# A helical minibinder against the RsbRD N-terminal domain protein

The target was an RsbT co-antagonist protein RsbRD N-terminal domain-containing protein from Bacteroidota, possibly represented here by a single domain. Its site was mostly helical, with some loop residues, and mixed hydrophobic patches with charged side chains.

Target sequence: MKKSTLNLVSVLKNNLLEFPKITRSLEHKDPFFVEKLGVWIQKNEEIFSTYSISEVSELSGLYSKLLIPRFSDTKNISFKKAQLKAASEILYDLQSLVLTVLKPFELKVEECRELVKQIVLIISQAQVVKYDANLPFENFVDTIWKFTLSNEQLKAGAIKLKTMLIMSDIQMLIAEEINLEDF

Starting minibinder, 63 residues: MSNRELSEWDLARRNKESIRRERERQARLIELGRLIDEAMRKGDPIGPEIWEAWDEVEAEPAR

Predicted complex (target, then binder):
């Protein structure tokens, strides 16, 4: 089964939101900085592998730089300044890599969101589907989707969405974009 | 439509706004994080104002 793009975007964003705490740990010379960064890198490696993201090899390369003994040797003052510079470069490269990986998936989700917005607007304006408050909201989402698949004007949009996203992602976008007042 | 039905539609509308606000909050935090690491890479001082901005946005209540 294809994997969720919405979930991928969500977990990458969550990891990026966590990253400044790791940056702060370097700034404060936290003795566990290397361990904390390693855990963060491994989390992203797992995600990249799960979603077959080829940049996982670049993550592994950056992780190897972290394990080089120069980060464990703090006795040389000149080397200590070079250590800080090297760690800052690794942090910058890691964040830049995850951001670069995230961007095309975010753009894909937003393109699909705009299409879903248009579909939901057309259906609401046509007044061809009614919300039944006695049924779970998910039933209304399914009704919107089924109408989209069967309507000749909307069918091309449904096909495009199916080529870009898994069904559960499409249904979530529909749920997010419905304004019940319009129905 | 009855007032009861409009109340349920208001609930669905509130979820849409909450999701939009969270996306905007996340975008602000990620941009601040990028600026922090960019400054650190250049050797520029990271002023307490940048960290305060990040802490302030992170502390915003979820909706």
């Amino acid at each position: 089964m294809k994997k969720s793009t919405l979930n991928l975007v969500s977990v990458l964003k969550n990891n990026l939101l966590e990253f400044p705490k790791i940056t702060r740990s370097l700034e404060h010379k936290d003795p566990f900085f290397v361990e904390k960064l390693g855990v963060w890198i491994q989390k992203n490696e797992e995600i990249f592998s799960t979603y077959s993201i080829s940049e996982v090899s670049e993550l592994s390369g950056l992780y190897s730089k972290l394990l080089i003994p120069r980060f464990s040797d703090t006795k040389n003052i000149s080397f200590k300044k070079a250590q800080l510079k090297a760690a800052s470069e690794i942090l910058y490269d890691l964040q830049s890599l995850v951001l670069t990986v995230l961007k095309p998936f975010e753009l894909k989700v937003e393109e699909c969101r705009e299409l879903v917005k248009q579909i939901v607007l057309i259906i609401s304006q046509a007044q061809v589907v009614k919300y039944d408050a006695n049924l779970p909201f998910e039933n209304f989402v399914d009704t919107i989707w089924k109408f989209t698949l069967s309507n000749e004007q909307l069918k091309a949009g449904a096909i495009k969405l199916k080529t870009m996203l898994i069904m559960s992602d499409i249904q979530m976008l529909i749920a997010e974009e419905i304004n019940l007042e319009d129905f | 439509m009855s007032n009861r039905e409009l109340s349920e539609w208001d609930l669905a509308r509130r979820n849409k706004e909450s999701i939009r606000r969270e996306r905007e909050r996340q975008a602000r935090l990620i941009e601040l994080g990028r600026l922090i690491d960019e400054a650190m890479r250049k050797g520029d001082p990271i002023g307490p104002e940048i960290w305060e901005a990040w802490d302030e946005v992170e502390a915003e209540p979820a909706r």

All structures and binding outcomes described here were computed by a predictive model, not measured. Each mutant was made from, and compared with, the incumbent, meaning the best design up to that point. Residues belong to the binder unless labelled as the target's.

## Along the first helix

The mutant combining p.Gln26Met and p.Arg34Phe was predicted to bind more weakly. Met26 kept target Leu17 and added target Lys13, while Phe34 spread from target Leu99 onto target Tyr92, Gln95 and Ser96. However, Ile30 and Asp37 lost packing, so the new contacts may have come at their neighbours' expense.

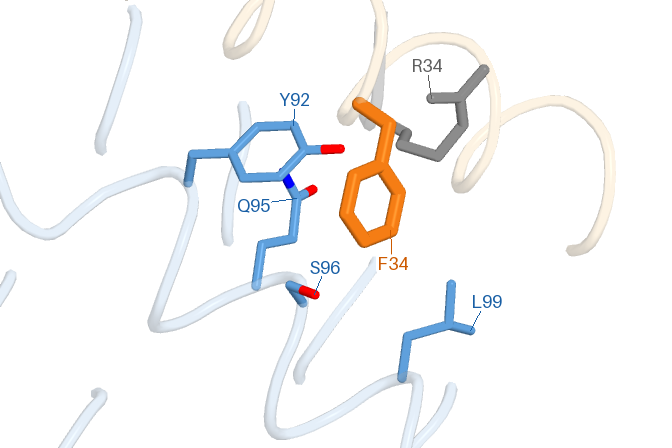
The p.Arg34Phe edit beside target Tyr92, Gln95 and Leu99, with the old side chain gray, the new one orange and target residues blue. Dashes in these pictures mark polar contacts in a single prediction; the discussion ignores those that don't recur across predictions.

Predicted affinity held steady with p.Arg13Ala, which was not kept. Arg13 had no stable partner, and Ala13 rested against target Phe137, perhaps too small a contact to matter.

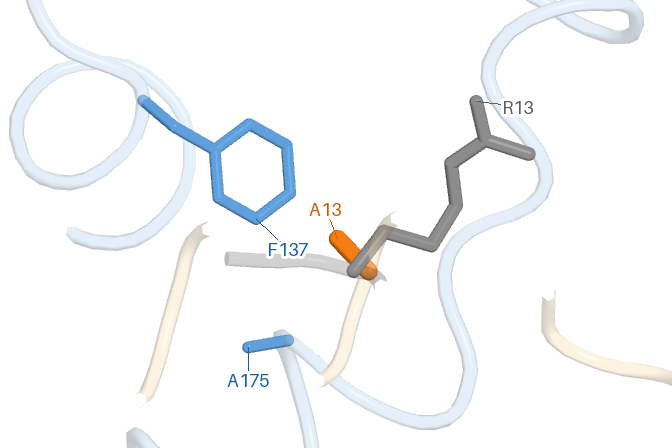
The p.Arg13Ala edit near target Phe137 and Ala175, with the old binder overlaid on the new pose.

With p.Lys16Met and p.Ile19Val, the modelled interface deteriorated. Both original residues had only brushed the acidic patch at target Glu176. Val19 now packed there and Met16 lay along target Ile178, Asn179 and Leu180. Removing a positive charge near acidic residues may have outweighed this packing.

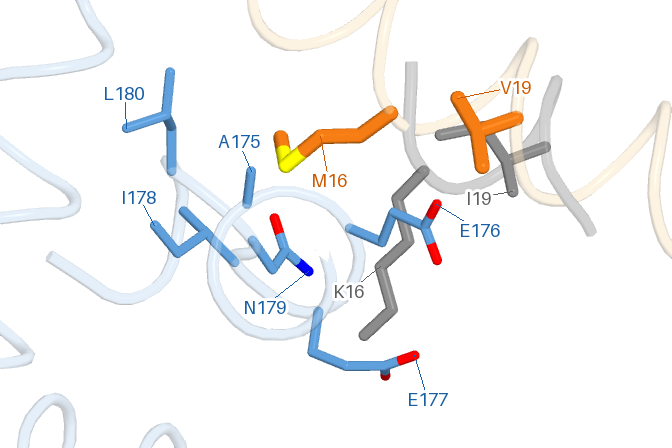
The p.Lys16Met and p.Ile19Val edits along target Ala175 to Leu180.

## The second helix and the charged contacts

The edit p.Trp54Ile was predicted to be tolerated, and the incumbent stayed. Trp54 had covered target Pro20 and Lys21, whereas Ile54 only grazed the proline, and Glu58 lost its salt bridge to the lysine. These contacts appeared dispensable.

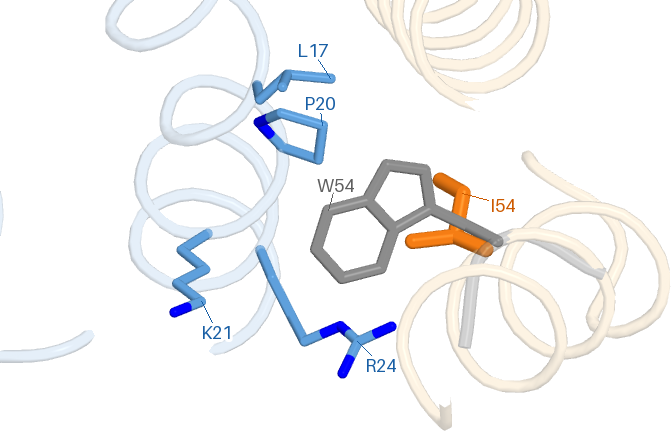
The p.Trp54Ile edit opposite target Pro20 and Lys21.

Predicted affinity decreased with p.Arg23Lys. Arg23 had formed a salt bridge to target Glu176 while lying against target Arg113. Lys23 lost the bridge and the packing but stayed near the like charge, suggesting that arginine's reach and broad guanidinium group mattered beyond charge alone.

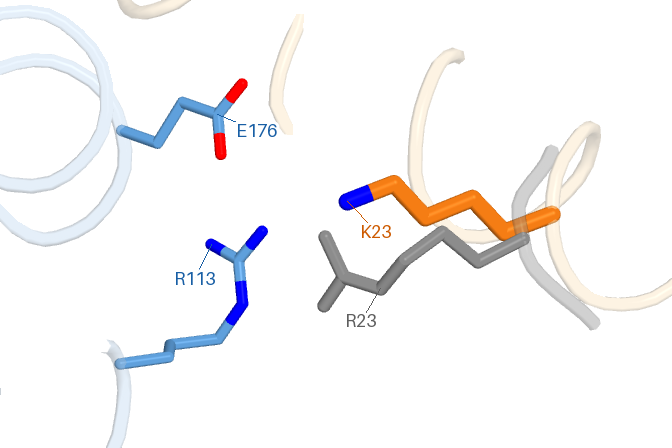
The p.Arg23Lys edit with target Arg113 and Glu176.

Together, p.Asp37Leu and p.Trp51Asp were predicted to be damaging. Leu37 reached target Leu91 but gave up a hydrogen bond to target Thr23. Trp51 had covered target Pro20, Thr23 and Arg24 and hydrogen-bonded to target Glu27. Asp51 offered only a salt bridge to target Arg24, probably a poor exchange for the indole.

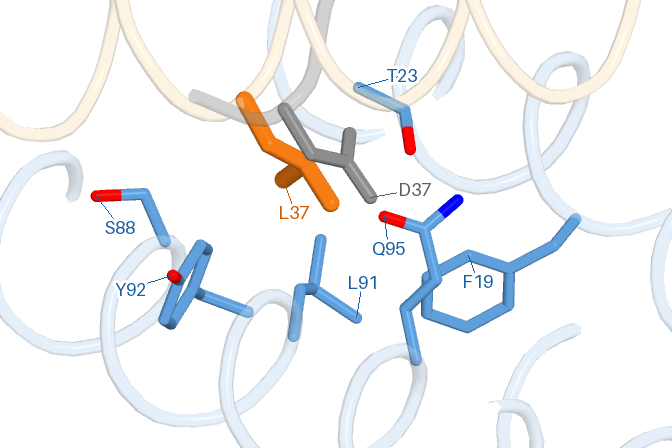
The p.Asp37Leu edit among target Phe19, Thr23, Leu91 and Gln95.

## The binder's N-terminal end and the far side of the site

The mutant carrying p.Asp10Glu and p.Arg13Tyr was predicted to bind more tightly and became the incumbent. Neither old residue had a lasting contact, but both new ones met target Phe137. Tyr13 also lay against target Ile178 and Leu180, hydrogen-bonding to the latter's backbone, and Lys16 gained a bond to the backbone of target Ile178. Covering this hydrophobic patch plausibly helped, although neither edit was tested alone.

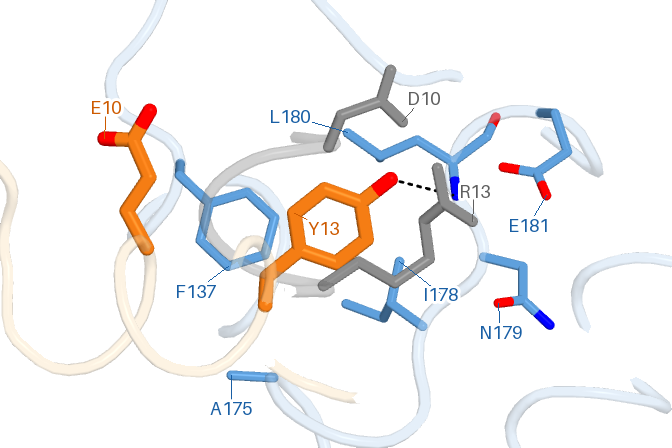
The p.Asp10Glu and p.Arg13Tyr edits near target Phe137, Ile178 and Leu180, with the old binder overlaid on the new pose.

After p.Trp51Lys and p.Trp54Asn, predicted affinity decreased sharply. Neither replacement held the surface from target Pro20 to Glu27 that the tryptophans had covered, and the salt bridges from Asp55 and Glu58 vanished. Since position 54 had tolerated isoleucine, losing Trp51 was the likelier cause.

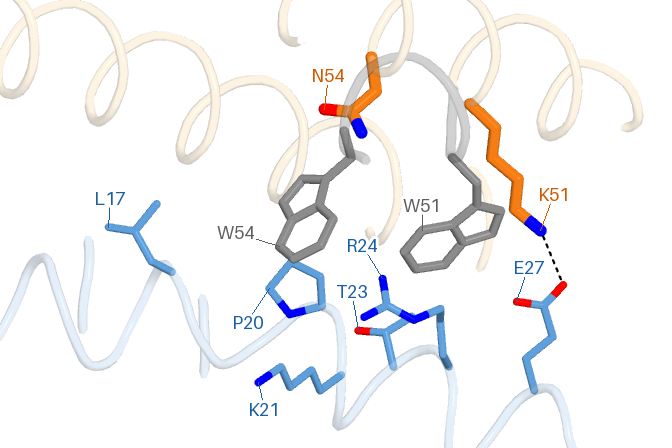
The p.Trp51Lys and p.Trp54Asn edits facing target Pro20, Lys21, Arg24 and Glu27.

The pair p.Arg23Gln and p.Glu38Val gave a mutant predicted to bind more weakly. Gln23 lacked the salt bridge to target Glu176, while position 38 merely skimmed target Tyr92 before and after. The missing bridge was again a plausible explanation, though Trp9 also left target Phe137.

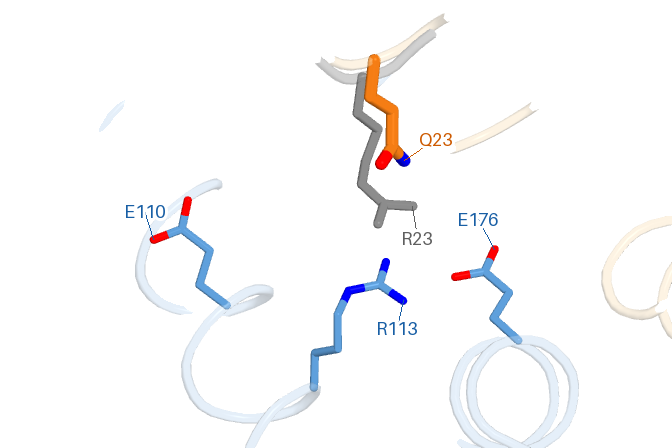
The p.Arg23Gln edit near target Glu110, Arg113 and Glu176.

With p.Tyr13Trp and p.Trp51Phe, the modelled interface deteriorated greatly. Trp13 lost target Ile178 and the backbone bond to target Leu180. Phe51 retained only target Arg24 and, lacking the indole NH, could not donate a hydrogen bond to target Glu27. Keeping both positions aromatic was apparently not enough.

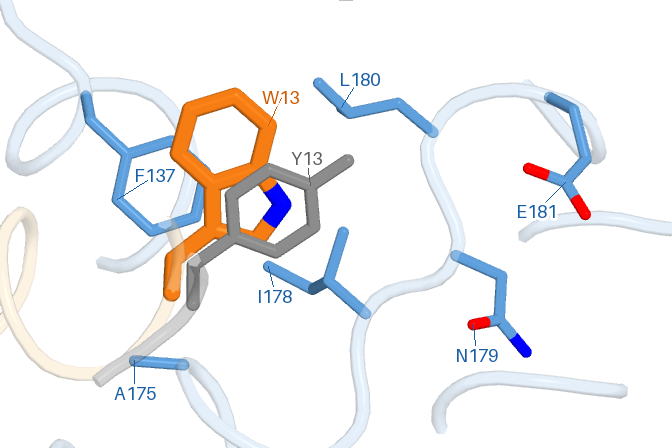
The p.Tyr13Trp edit beside target Phe137, Ile178 and Leu180.

The edit p.Glu8Asp left predicted affinity about the same and was not adopted. The shorter side chain largely withdrew from target Met172, suggesting that this contact contributed little.

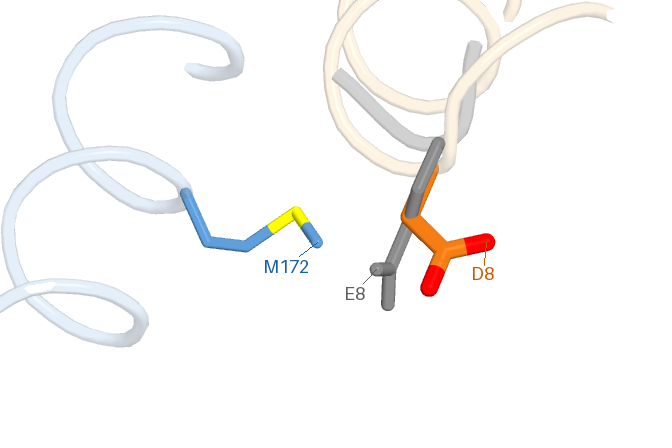
The p.Glu8Asp edit next to target Met172.

At the adjacent position, p.Trp9Tyr was predicted to be advantageous and was carried forward. Tyr9 gave up target Val141 but still sat among target Phe137, Glu138, Gln171, Met172 and Ala175. It added a hydrogen bond to target Gln171, so a smaller ring with a hydroxyl seemed to suit this partly polar surface.

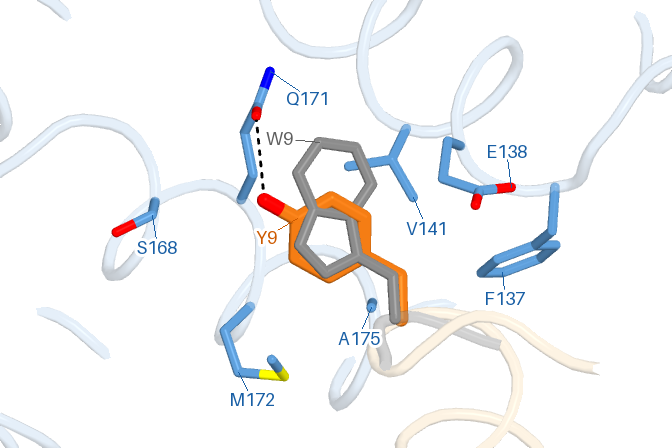
The p.Trp9Tyr edit among target Phe137, Val141, Gln171 and Met172.

## Around the turn between the helices

The modelled interface improved with p.Lys42Glu and p.Gly47Leu, and both were kept. Position 42 remained without a stable partner. Leu47, unlike the glycine, just reached target Glu27, against which Trp51 now also packed. These small changes did not clearly explain the gain, although replacing a helical glycine might have steadied the binder.

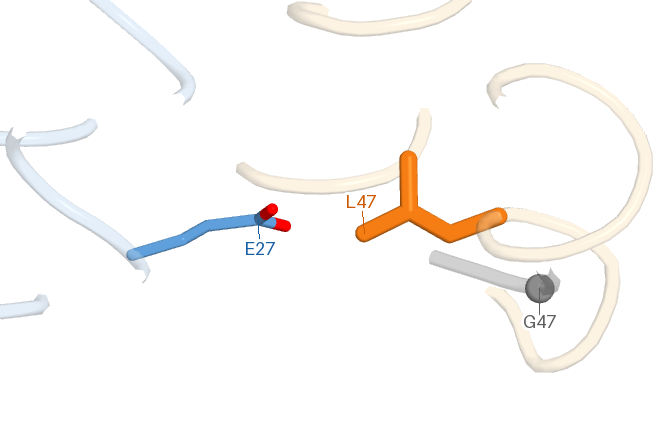
The p.Gly47Leu edit near target Glu27.

Predicted affinity increased with p.Asp37Glu, which joined the incumbent. Asp37 had touched target Phe19 and Tyr92 and hydrogen-bonded to target Thr23 and Gln95. Glu37 packed against all of these and retained the threonine bond, though not the glutamine one. Its extra methylene probably allowed a closer fit.

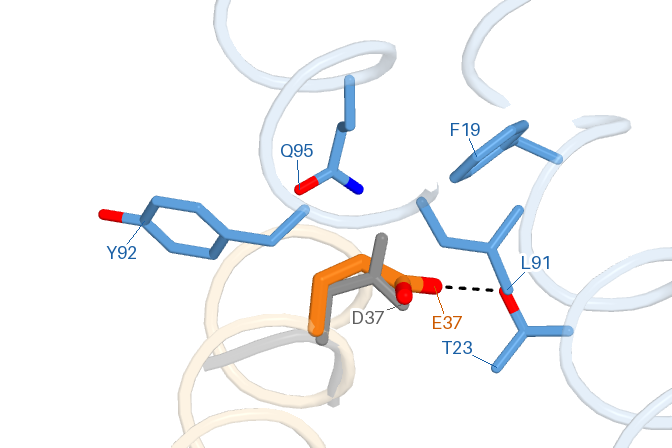
The p.Asp37Glu edit among target Phe19, Thr23, Tyr92 and Gln95.

## The binding face of the first helix

Combining p.Arg23Val and p.Ile30Thr was predicted to be severely damaging. Val23 made no lasting contact, forfeiting the bridge to target Glu176. Ile30 had nestled against target Lys13, Leu16 and Leu17, whereas the smaller, polar Thr30 only skimmed target Leu17 and Leu99. Both losses may have contributed.

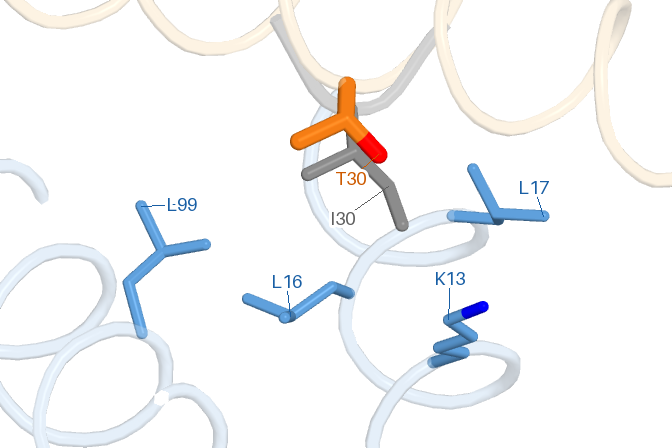
The p.Ile30Thr edit beside target Lys13, Leu16, Leu17 and Leu99.

The edits p.Tyr13Met and p.Arg41Lys were predicted to be tolerated, leaving the incumbent in place. Met13 covered target Phe137, Ile178 and Leu180 as tyrosine had, so a ring seemed unnecessary. Lys41 still met target Lys85 and Tyr92 but lost the salt bridge to target Glu89.

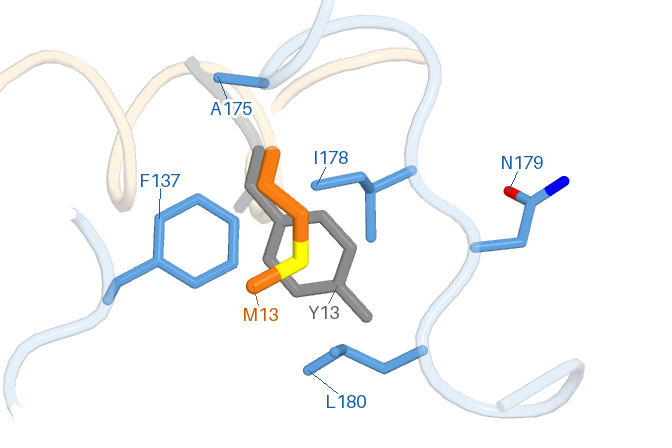
The p.Tyr13Met edit against target Phe137, Ile178 and Leu180.

The p.Glu37Val mutant was predicted to bind about as tightly as the incumbent and was set aside. Val37 lost the hydrogen bond to target Thr23 but kept target Phe19, Tyr92 and Gln95 and added target Leu91. Hydrophobic packing may have compensated for the polar contact.

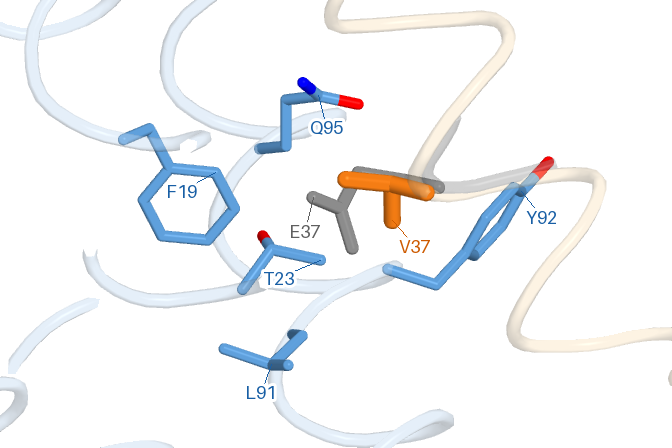
The p.Glu37Val edit among target Phe19, Thr23, Leu91 and Tyr92.

With p.Tyr13Trp and p.Gln26Trp, predicted affinity decreased steeply. Trp13 kept tyrosine's packing partners, Trp26 extended beyond target Leu17 to target Lys13, Leu102 and Glu106, and both bonded to the target backbone. Meanwhile, Ile30 lost target Lys13 and Trp51 lost target Thr23. The bulky rings may have disturbed the fit, but the contacts did not explain so large a decline.

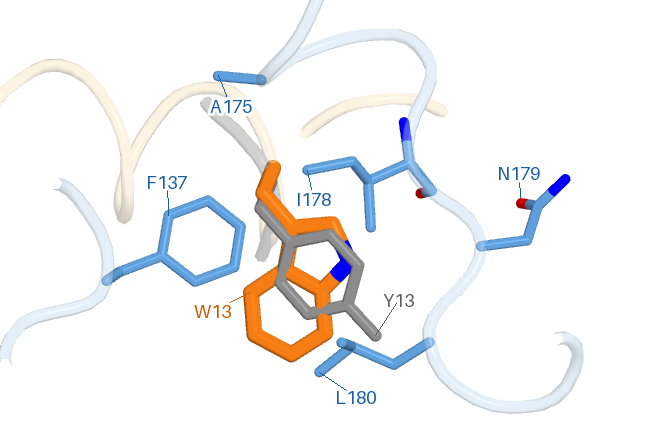
The p.Tyr13Trp edit near target Phe137, Ile178, Asn179 and Leu180.

## The whole interface

The best design carried p.Trp9Tyr, p.Asp10Glu, p.Arg13Tyr, p.Asp37Glu, p.Lys42Glu and p.Gly47Leu. It was predicted to bind far more tightly than the start, with a confidently modelled interface.

Final sequence: MSNRELSEYELAYRNKESIRRERERQARLIELGRLIEEAMREGDPILPEIWEAWDEVEAEPAR

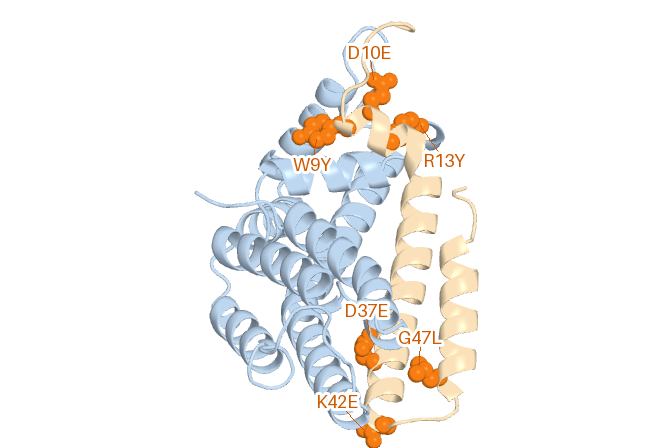
The final complex, with the target pale blue, the binder pale orange and side chains that differ from the start as orange spheres.

Around target Phe137, the predictions favored Tyr9, with its hydrogen bond to target Gln171, and Glu10 together with tyrosine or methionine at position 13. In the middle of the site, they favored Arg23 bridging to target Glu176 and hydrophobic Ile30 against target Leu16 and Leu17. Position 37 was served by glutamate or valine, Trp51 appeared to anchor the second helix, and Glu42 with Leu47 helped as a pair. Positions 8 and 54 accepted smaller residues.

The predictions disfavored every mutant that replaced Arg23 or Trp51. Other changes to avoid, each seen only in a paired edit, included tryptophan at 13, methionine at 16 with valine at 19, methionine or tryptophan at 26, threonine at 30 and phenylalanine at 34. Simply touching more of the target did not reliably increase predicted affinity.